This antibody Fv was designed against a tetratricopeptide repeat protein from Candidatus Melainabacteria; the sequence used may be only one domain of it. Repeats of this family fold into pairs of helices and commonly serve as protein-binding surfaces. Structures and outcomes alike are computed here, not measured: the binding effects are model predictions, and experiments might show something different.

Target sequence: MNNIADVVVKAEMLEERGEYRKAERMYKKALVMQEKAVGEDHPELADYLYNLGMIQCALEKNTDAERVLNRLLTLLQDDTTERDYDSQEIVLLLDSIRNGNEEDEIQELQAATA

Starting design, heavy chain (H:) and light chain (L:): VH: EVQLVESGGGLVKPGGSLKLSCTASGFTFSSASMSWVRQTPEKRLEWVAFIRKDGSAKYYPDTVKGRFTISRDNAENTLYLQMSSLKSEDTAIYYCARARRRIFDYWGLGTTLTVSS VL: DIQMTQSPSSLSASLGGRVTITCKASQDIHNALAWYQHKPGKGPRLLIHYAKFIRPGIPSRFSGSGSGRDYSFSISNLEPEDVATYYCLQGKPGYSFGAGTKLELK

Predicted starting complex, target first:
Amino acid sequence: MNNIADVVVKAEMLEERGEYRKAERMYKKALVMQEKAVGEDHPELADYLYNLGMIQCALEKNTDAERVLNRLLTLLQDDTTERDYDSQEIVLLLDSIRNGNEEDEIQELQAATA
Amino acid sequence: EVQLVESGGGLVKPGGSLKLSCTASGFTFSSASMSWVRQTPEKRLEWVAFIRKDGSAKYYPDTVKGRFTISRDNAENTLYLQMSSLKSEDTAIYYCARARRRIFDYWGLGTTLTVSS
Amino acid sequence: DIQMTQSPSSLSASLGGRVTITCKASQDIHNALAWYQHKPGKGPRLLIHYAKFIRPGIPSRFSGSGSGRDYSFSISNLEPEDVATYYCLQGKPGYSFGAGTKLELK
């Protein structure tokens, strides 16, 4: 299936079943397809970036999630579209990721010096 | 502002039937999956039904499977729960909830079902 | 079915204090865990999703942590409006709630 909508539906069904790694792959595919259709800076990418970023948060892929969510935040700055998320939510997600990264580094340093 | 308003609760005898409704506003109803969750008299929360945003898939726990049917009318922004073969164990406050990312991010105030002789 | 063991069942704490509530899953739920606040006459309110991500509009004195099977939820600087019952929810396969923790102020 090569329709963007069908790819998104498959990703959503995989996510509903808890198959997060498979859902991530399908959300990535959907994002690439939309980028080809509308370009890399278009506001229509927002929902695709949100979906991918959220799955990456659930997978604890913090570096990937941070990259995707920063890109989303940039798109939201000039966007007045009403969505079920906003820049405040994205900032909070990024803060949680960054704080978690610092805690992991401290714990790794503490373990290495024990 | 997301609002979910349940209605249709009441007193029903064992073996009876009842249909609950939930009217949604403040978001695009057809873009969100929906669920029913109940709170028992013991204050436990139990998921009872899930429906995908387009109605293409429905899921139930074994405790209600075959007795409860979730449905939606996206043109009327309304979610339904048809209940049949009701038991005393079905006595609860029933909440309409928006399902997203395998969690329930917004809930209504609930409607009460009492199943009693 | 994944079972969630939430403890304690009730707590009593002083204003300004700190409390911690735990949920243990019967198997790995990969951070598919949410925390809810529930007050009588209202619907549950989502506080935290994916174990640690606080929702917009929720005070920063609420926090969550954990991974795998073991999750914790804390409230610092307790205020009167925090009197409520708190529940965890896992959504990895199906949906199941913890039994709840009733928080009261001394």

Residues are numbered sequentially along each chain as shown, not by an antibody scheme. Binder residues carry the prefix H: or L:, and target residues are called target residues.

The starting design sat across several target helices and the loops beside them. The heavy chain faced a largely acidic area. In CDR-H2, H:R52 formed salt bridges with target E12 and E16, and H:K53 formed one with target E12. In CDR-H3, H:R98 and H:R100 paired with target D84, H:R101 formed a salt bridge with target E15 and a hydrogen bond to N51 while lying against M54, and the side chain of H:R102 hydrogen-bonded to the backbone of target E16. The light chain covered a more nonpolar area. L:Y50 lay against target M54, C57 and A58, and L:F53 against C57, L93, S96 and I97. Around them, L:R55 formed a salt bridge with target E89, L:P56 touched E89 and L92, L:N31 hydrogen-bonded to E60, and L:K92 reached the loop at G18. This design was the baseline for the first variant.

The first variant carried H:F50→Y in CDR-H2, L:A32→R in CDR-L1 and L:F53→L in CDR-L2. It was expected to reduce affinity strongly, and the baseline stayed. In the baseline, H:F50 had no lasting target contact, L:A32 only grazed target Y20, and L:F53 covered C57, L93, S96 and I97. The model did not place the variant reliably, so its new contacts could not be read. One possible reason is that arginine brought bulk and charge to a spot where a small alanine had sat beside Y20.

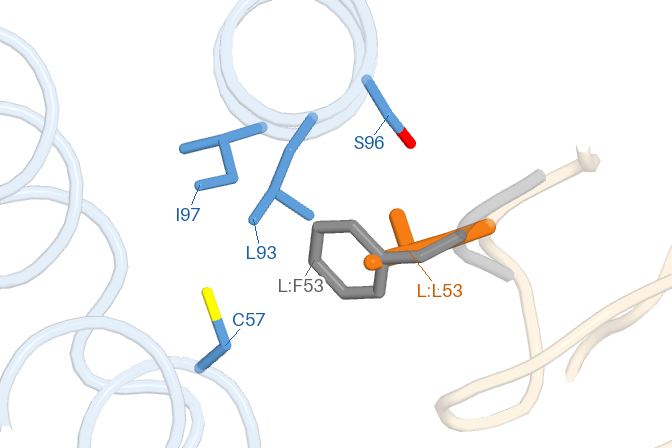
Close-up of L:F53→L with target C57, L93, S96 and I97; the old side chain is gray, the new one orange and the target blue. Throughout, dashed lines are the polar contacts of just the one model drawn; some don't hold up in repeat predictions, and the text doesn't count them.

The next variant combined three CDR-L2 mutations, L:Y50→F/L:F53→V/L:P56→L. The predicted effect was negative, and the baseline was kept. L:F50 still lay against target M54 and A58 but no longer C57. L:V53 kept only L93 of the four residues the phenylalanine had covered. L:L56 held on to L92 and exchanged E89 for Q88. Valine is much smaller than phenylalanine, which probably explains the thinner cover at position 53, though the mutations were not tested apart.

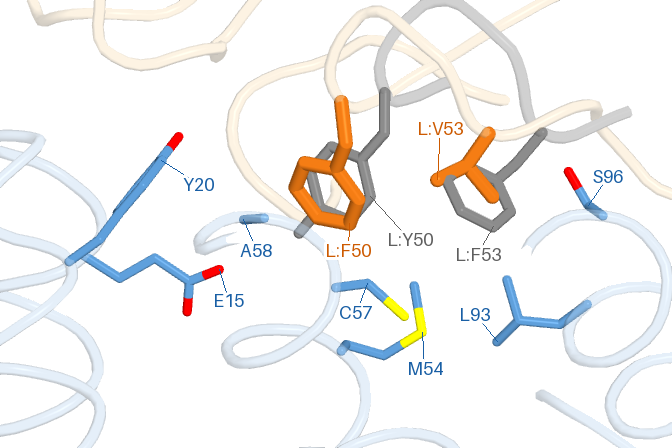
Close-up of L:Y50→F and L:F53→V with target E15, Y20, M54, C57, A58, L93 and S96.

L:H49→I, in the framework just before CDR-L2, was then paired with L:Y50→L. This variant was expected to enhance affinity and became the new baseline. The contacts do not account for the gain: L:I49 kept a marginal touch on target M54 but lost the one on L93, and L:L50 kept C57 and A58 while giving up M54. Isoleucine is less polar than histidine, which may suit a position near M54, but neither mutation can be credited separately.

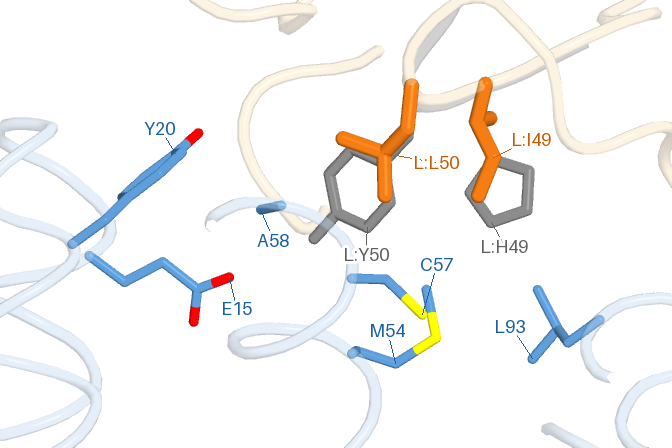
Close-up of L:Y50→L and L:H49→I with target E15, Y20, M54, C57, A58 and L93.

On that baseline, the CDR-L2 pair L:L50→P/L:F53→Q was tried. The predicted effect was strongly negative, so the baseline did not change. Before the mutations, L:L50 lay on target C57 and A58, and L:F53 on C57, L93, S96 and I97. No reliable placement came out for the variant, leaving nothing to compare. Glutamine is polar and lacks an aromatic ring, so it was probably a poor stand-in for phenylalanine on this mostly nonpolar patch.

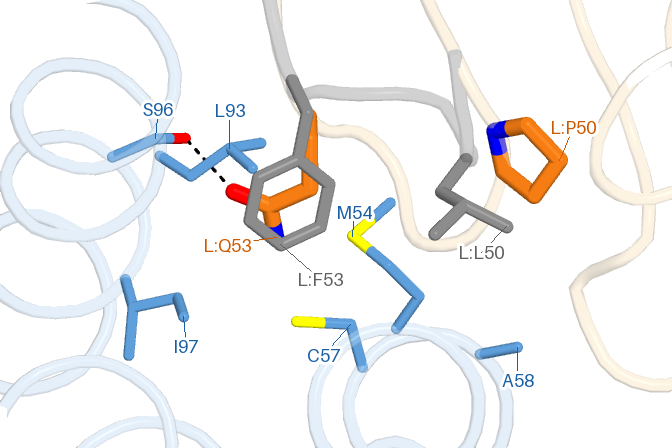
Close-up of L:F53→Q and L:L50→P with target M54, C57, A58, L93, S96 and I97.

Two heavy-chain arginines were changed next, H:R52→S in CDR-H2 and H:R100→H in CDR-H3. Affinity was expected to fall strongly, and the baseline held. H:R52 had formed salt bridges with target E12 and E16 and also rested on M13, while H:R100 lay against D84. The variant's pose was too uncertain to show what replaced these contacts. Serine is short and uncharged, so it could not have restored the salt bridges to the two glutamates, a likely part of the loss.

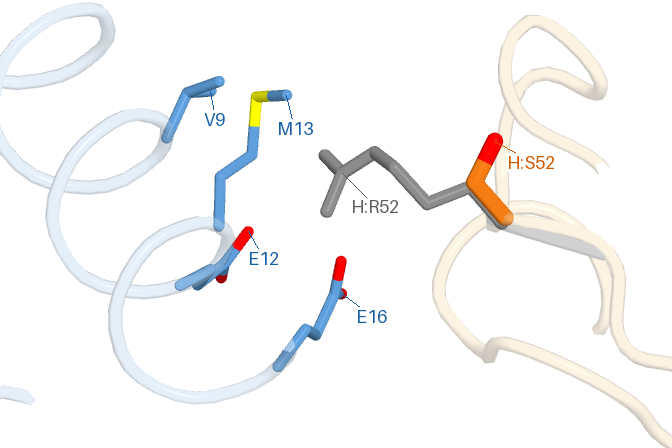
Close-up of H:R52→S, laid onto the earlier design's pose, with target V9, E12, M13 and E16.

L:I54→P/L:R55→S altered neighboring residues in CDR-L2. This variant was expected to reduce affinity and was not carried forward. L:I54 had made only light contact with target L92 and S96, and L:P54 kept just the S96 part. L:R55 had formed a salt bridge with target E89, whereas L:S55 had no lasting contact. The loss of positive charge opposite E89 is a plausible reason, though the proline may have contributed.

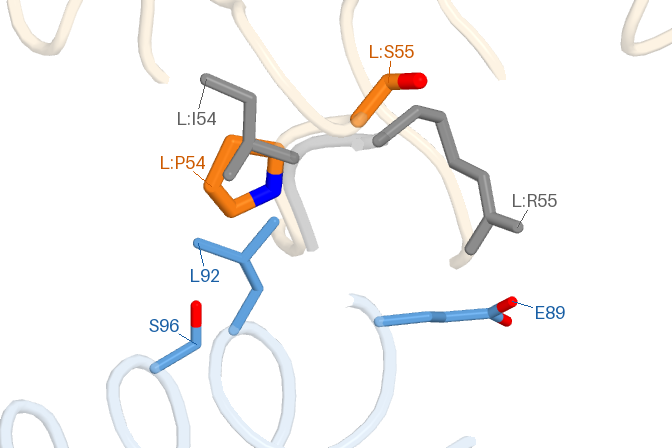
Close-up of L:I54→P and L:R55→S with target E89, L92 and S96.

The following variant joined H:S33→G in CDR-H1 to H:R101→I in CDR-H3. Its predicted effect was strongly negative, and the baseline remained. H:S33 had grazed target E16. H:R101 had done more, with a salt bridge to E15, a hydrogen bond to N51 and packing against N51 and M54. The variant could not be placed with confidence. Isoleucine has no charge to offer E15, which may be why the pair did so poorly.

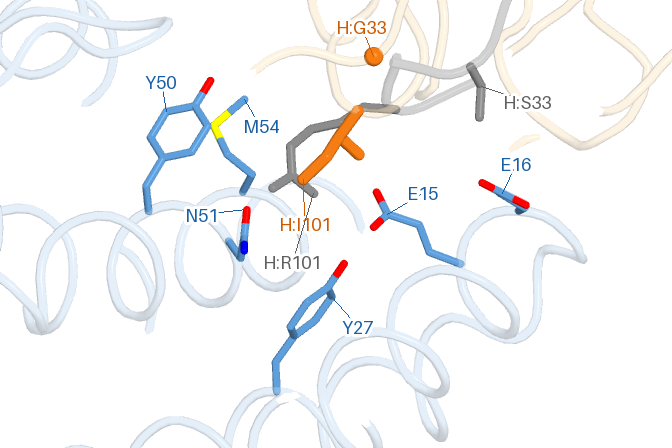
Close-up of H:R101→I and H:S33→G with target E15, E16, Y27, Y50, N51 and M54.

Three light-chain loops changed together in L:H30→P/L:L50→Y/L:K92→Y, which returned position 50 to its original tyrosine. The variant was expected to enhance affinity and became the baseline, with L:I49 retained. L:P30 packed against target Y20, where L:H30 had only brushed A58, and the unchanged L:A32 also came to rest on Y20. L:Y50 regained M54 alongside C57 and A58. L:Y92 kept G18 but lost the contact with Y20 that L:K92 had made. The added nonpolar contact on Y20 may have helped, but the three mutations were not separated.

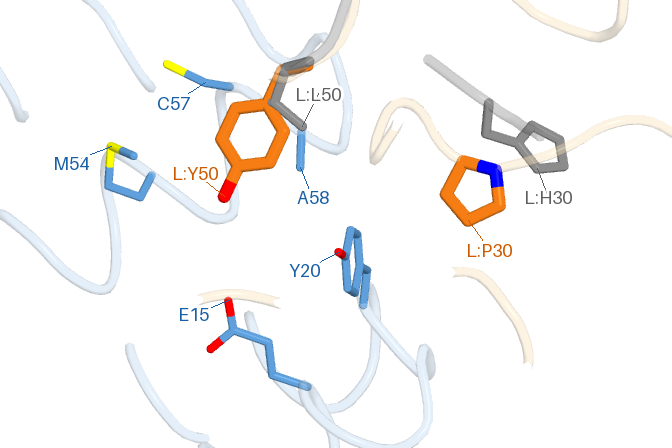
Close-up of L:L50→Y and L:H30→P with target E15, Y20, M54, C57 and A58.

H:F50→L in CDR-H2 was then combined with L:F53→L and L:R55→K in CDR-L2. Affinity was expected to drop strongly, and the baseline stayed. H:L50 lost the contact with target E16 that H:F50 now made. L:L53 kept C57, S96 and I97 but not L93. L:K55 kept the positive charge but not the salt bridge with E89. Elsewhere, H:R52 lost M13 and H:R102 lost Y20. New polar contacts, including a salt bridge from L:K52 to target D104, did not make up for this in the prediction. Leucine's smaller, non-aromatic side chain may have covered the patch at position 53 less well.

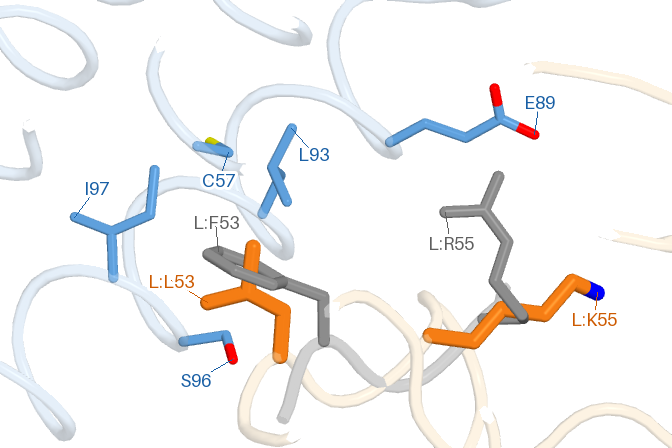
Close-up of L:F53→L and L:R55→K with target C57, E89, L93, S96 and I97.

The next variant was H:R52→M/L:N31→D/L:Y50→R, spread over CDR-H2, CDR-L1 and CDR-L2. The predicted effect was strongly negative, and the baseline was unchanged. H:M52 still touched target E12 and M13 but formed no salt bridges. L:N31 had hydrogen-bonded to E60 and, backbone to backbone, to A58; L:D31 had no steady contact. L:R50 kept only C57. New salt bridges from H:R98 to D84 and H:R102 to E16 did not rescue the prediction. An aspartate near target E60 brings two negative charges together, a likely penalty among several changes.

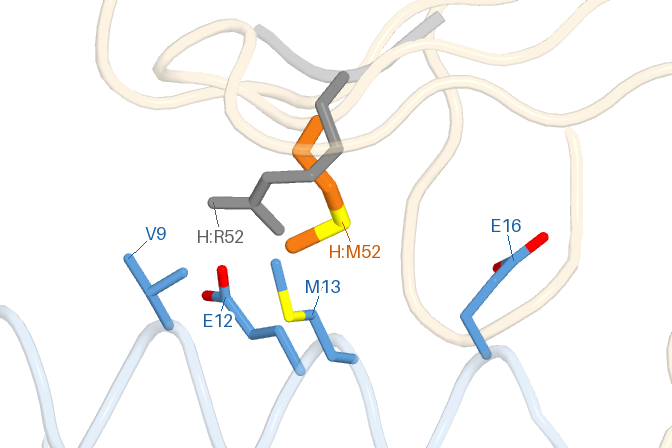
Close-up of H:R52→M with target V9, E12, M13 and E16.

H:A57→L at the edge of CDR-H2 was paired with H:R101→L in CDR-H3. This variant was expected to reduce affinity strongly and was set aside. H:A57 had only grazed target M13, while H:R101 had held E15, N51 and M54. No dependable pose was obtained. Leucine cannot form the salt bridge with E15, a plausible cause, although the bulkier residue at position 57 could also have mattered.

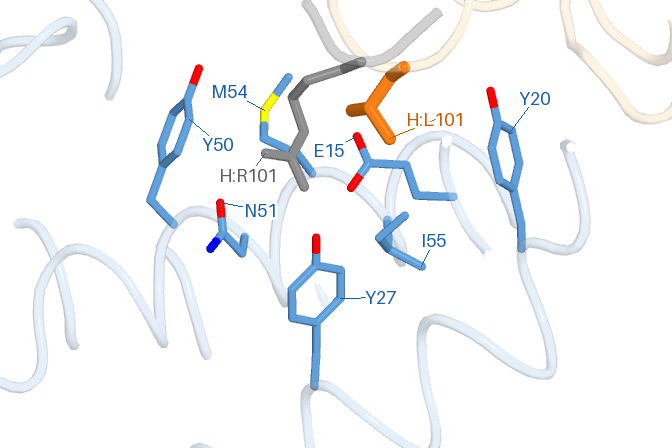
Close-up of H:R101→L with target E15, Y20, Y27, Y50, N51, M54 and I55.

Position 57 changed again in H:A57→V/H:R101→Y/L:Y50→W. The predicted effect was strongly negative, and the baseline held. H:Y101 lay against target Y50 and M54, without the salt bridge to E15 or the hydrogen bond to N51. L:W50 kept M54, C57 and A58. H:V57 had no lasting contact, and the unchanged L:R55 lost its salt bridge with E89. Tyrosine carries no positive charge for E15, which may account for part of the drop.

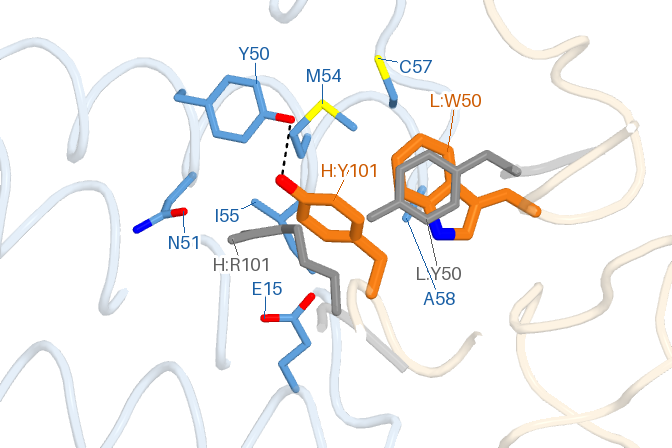
Close-up of H:R101→Y and L:Y50→W with target E15, Y50, N51, M54, I55, C57 and A58.

H:F50→W and H:A57→V, both in CDR-H2, formed the following variant. Essentially no change in affinity was expected, and the baseline was kept. H:W50 still packed on target E16, as H:F50 had, and H:V57 lost the faint touch on M13. H:R52 gave up its salt bridge with E12 and its contact with M13, yet the prediction hardly moved, which the contacts do not explain. Tryptophan, like phenylalanine, is large and aromatic, perhaps the reason it was tolerated at position 50.

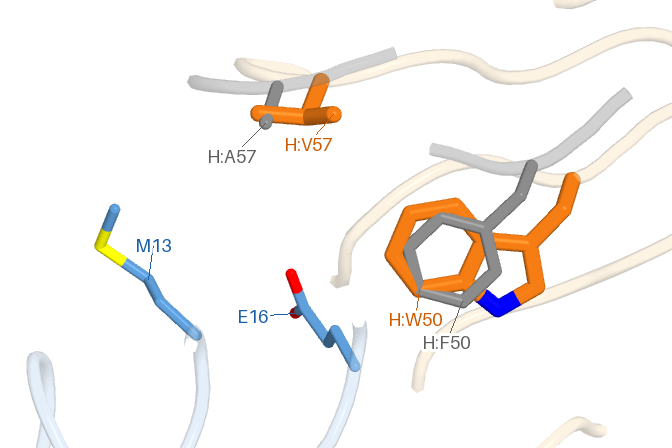
Close-up of H:F50→W and H:A57→V with target M13 and E16.

H:F50→M was next tried with L:N31→P in CDR-L1 and L:Y50→A in CDR-L2. The variant was expected to reduce affinity strongly and did not replace the baseline. The residues it changed had covered target E16, the E60 and A58 region, and the M54, C57 and A58 patch, respectively. The new pose was too uncertain to read. Alanine is far smaller than tyrosine and probably left much of that last patch uncovered, but the other mutations may share the blame.

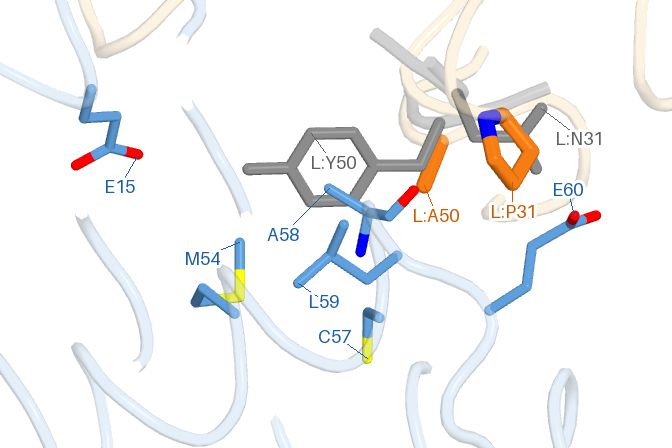
Close-up of L:Y50→A and L:N31→P, laid onto the earlier design's pose, with target E15, M54, C57, A58, L59 and E60.

The last variant was H:S33→H in CDR-H1 with L:Y50→F in CDR-L2. The predicted effect was negative, so the baseline stood. L:F50 kept target M54, C57 and A58. H:H33 lost the slight touch on E16, and H:R52 lost M13. Those small losses do not clearly explain the result, since the contact with M13 had also gone in the variant that was predicted to be neutral.

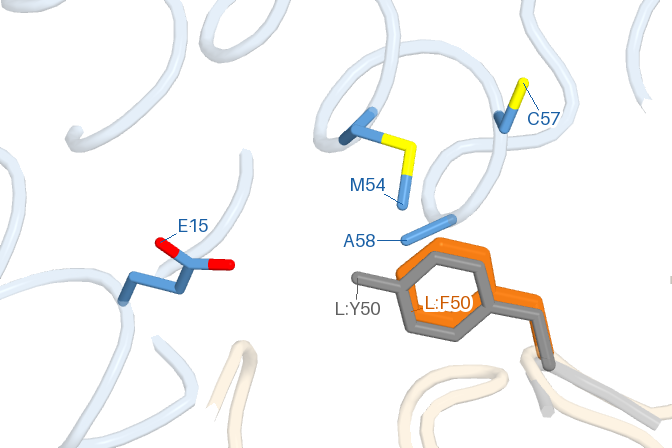
Close-up of L:Y50→F with target E15, M54, C57 and A58.

The best design overall was therefore the variant that introduced L:P30, L:Y50 and L:Y92. It differed from the start by L:H49→I, L:H30→P and L:K92→Y, and its affinity was predicted to be much higher than that of the starting design.

Final design: VH: EVQLVESGGGLVKPGGSLKLSCTASGFTFSSASMSWVRQTPEKRLEWVAFIRKDGSAKYYPDTVKGRFTISRDNAENTLYLQMSSLKSEDTAIYYCARARRRIFDYWGLGTTLTVSS VL: DIQMTQSPSSLSASLGGRVTITCKASQDIPNALAWYQHKPGKGPRLLIIYAKFIRPGIPSRFSGSGSGRDYSFSISNLEPEDVATYYCLQGYPGYSFGAGTKLELK

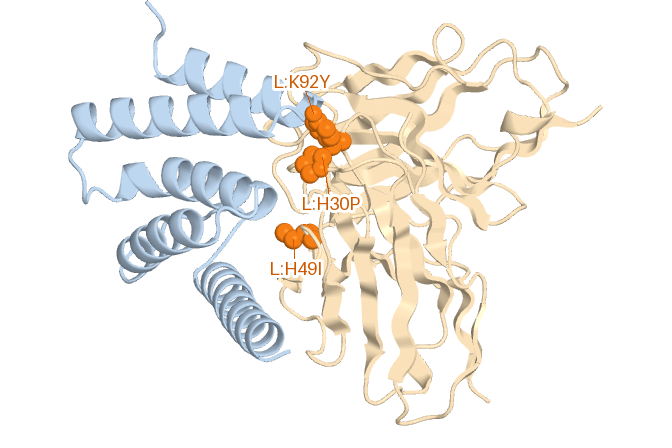
The whole final complex, with the target in pale blue, the binder in pale orange and the side chains that differ from the start as orange spheres.

Taken together, the predictions favored a binder with two different faces. Toward the acidic helices and the loop at target D84, they favored arginine. H:R101, opposite target E15, N51 and M54, was the most consistent case: isoleucine, leucine and tyrosine all came with strong predicted losses, though always alongside other mutations. H:R52, near E12 and E16, fared badly as serine or methionine, again in company, but the neutral variant suggested that its contact with E12 could be lost. H:R100 near D84 was changed only once, to histidine, in a poor combination. On the light chain, L:R55 appeared to suit target E89 better than serine or even lysine did, though neither was tested alone.

Toward target M54, C57, A58, L93, S96 and I97, the predictions favored broad nonpolar cover. L:F53 was best left as phenylalanine, since leucine, valine and glutamine all appeared in weaker variants. At L:50, tyrosine was in the best design and leucine had been accepted earlier, while phenylalanine, tryptophan, arginine and alanine occurred only in losing combinations. L:N31 seemed worth keeping beside target E60, where aspartate and proline both accompanied strong losses. At H:50, phenylalanine and tryptophan looked about equally suitable, whereas tyrosine, leucine and methionine came only in poor combinations. The gains linked to L:I49, L:P30 and L:Y92 also came in combinations, so their separate values remain open. The main things to avoid, as the predictions have it, were removing positive charge opposite the target's glutamates, adding negative charge near E60, and shrinking the aromatic residue at L:53.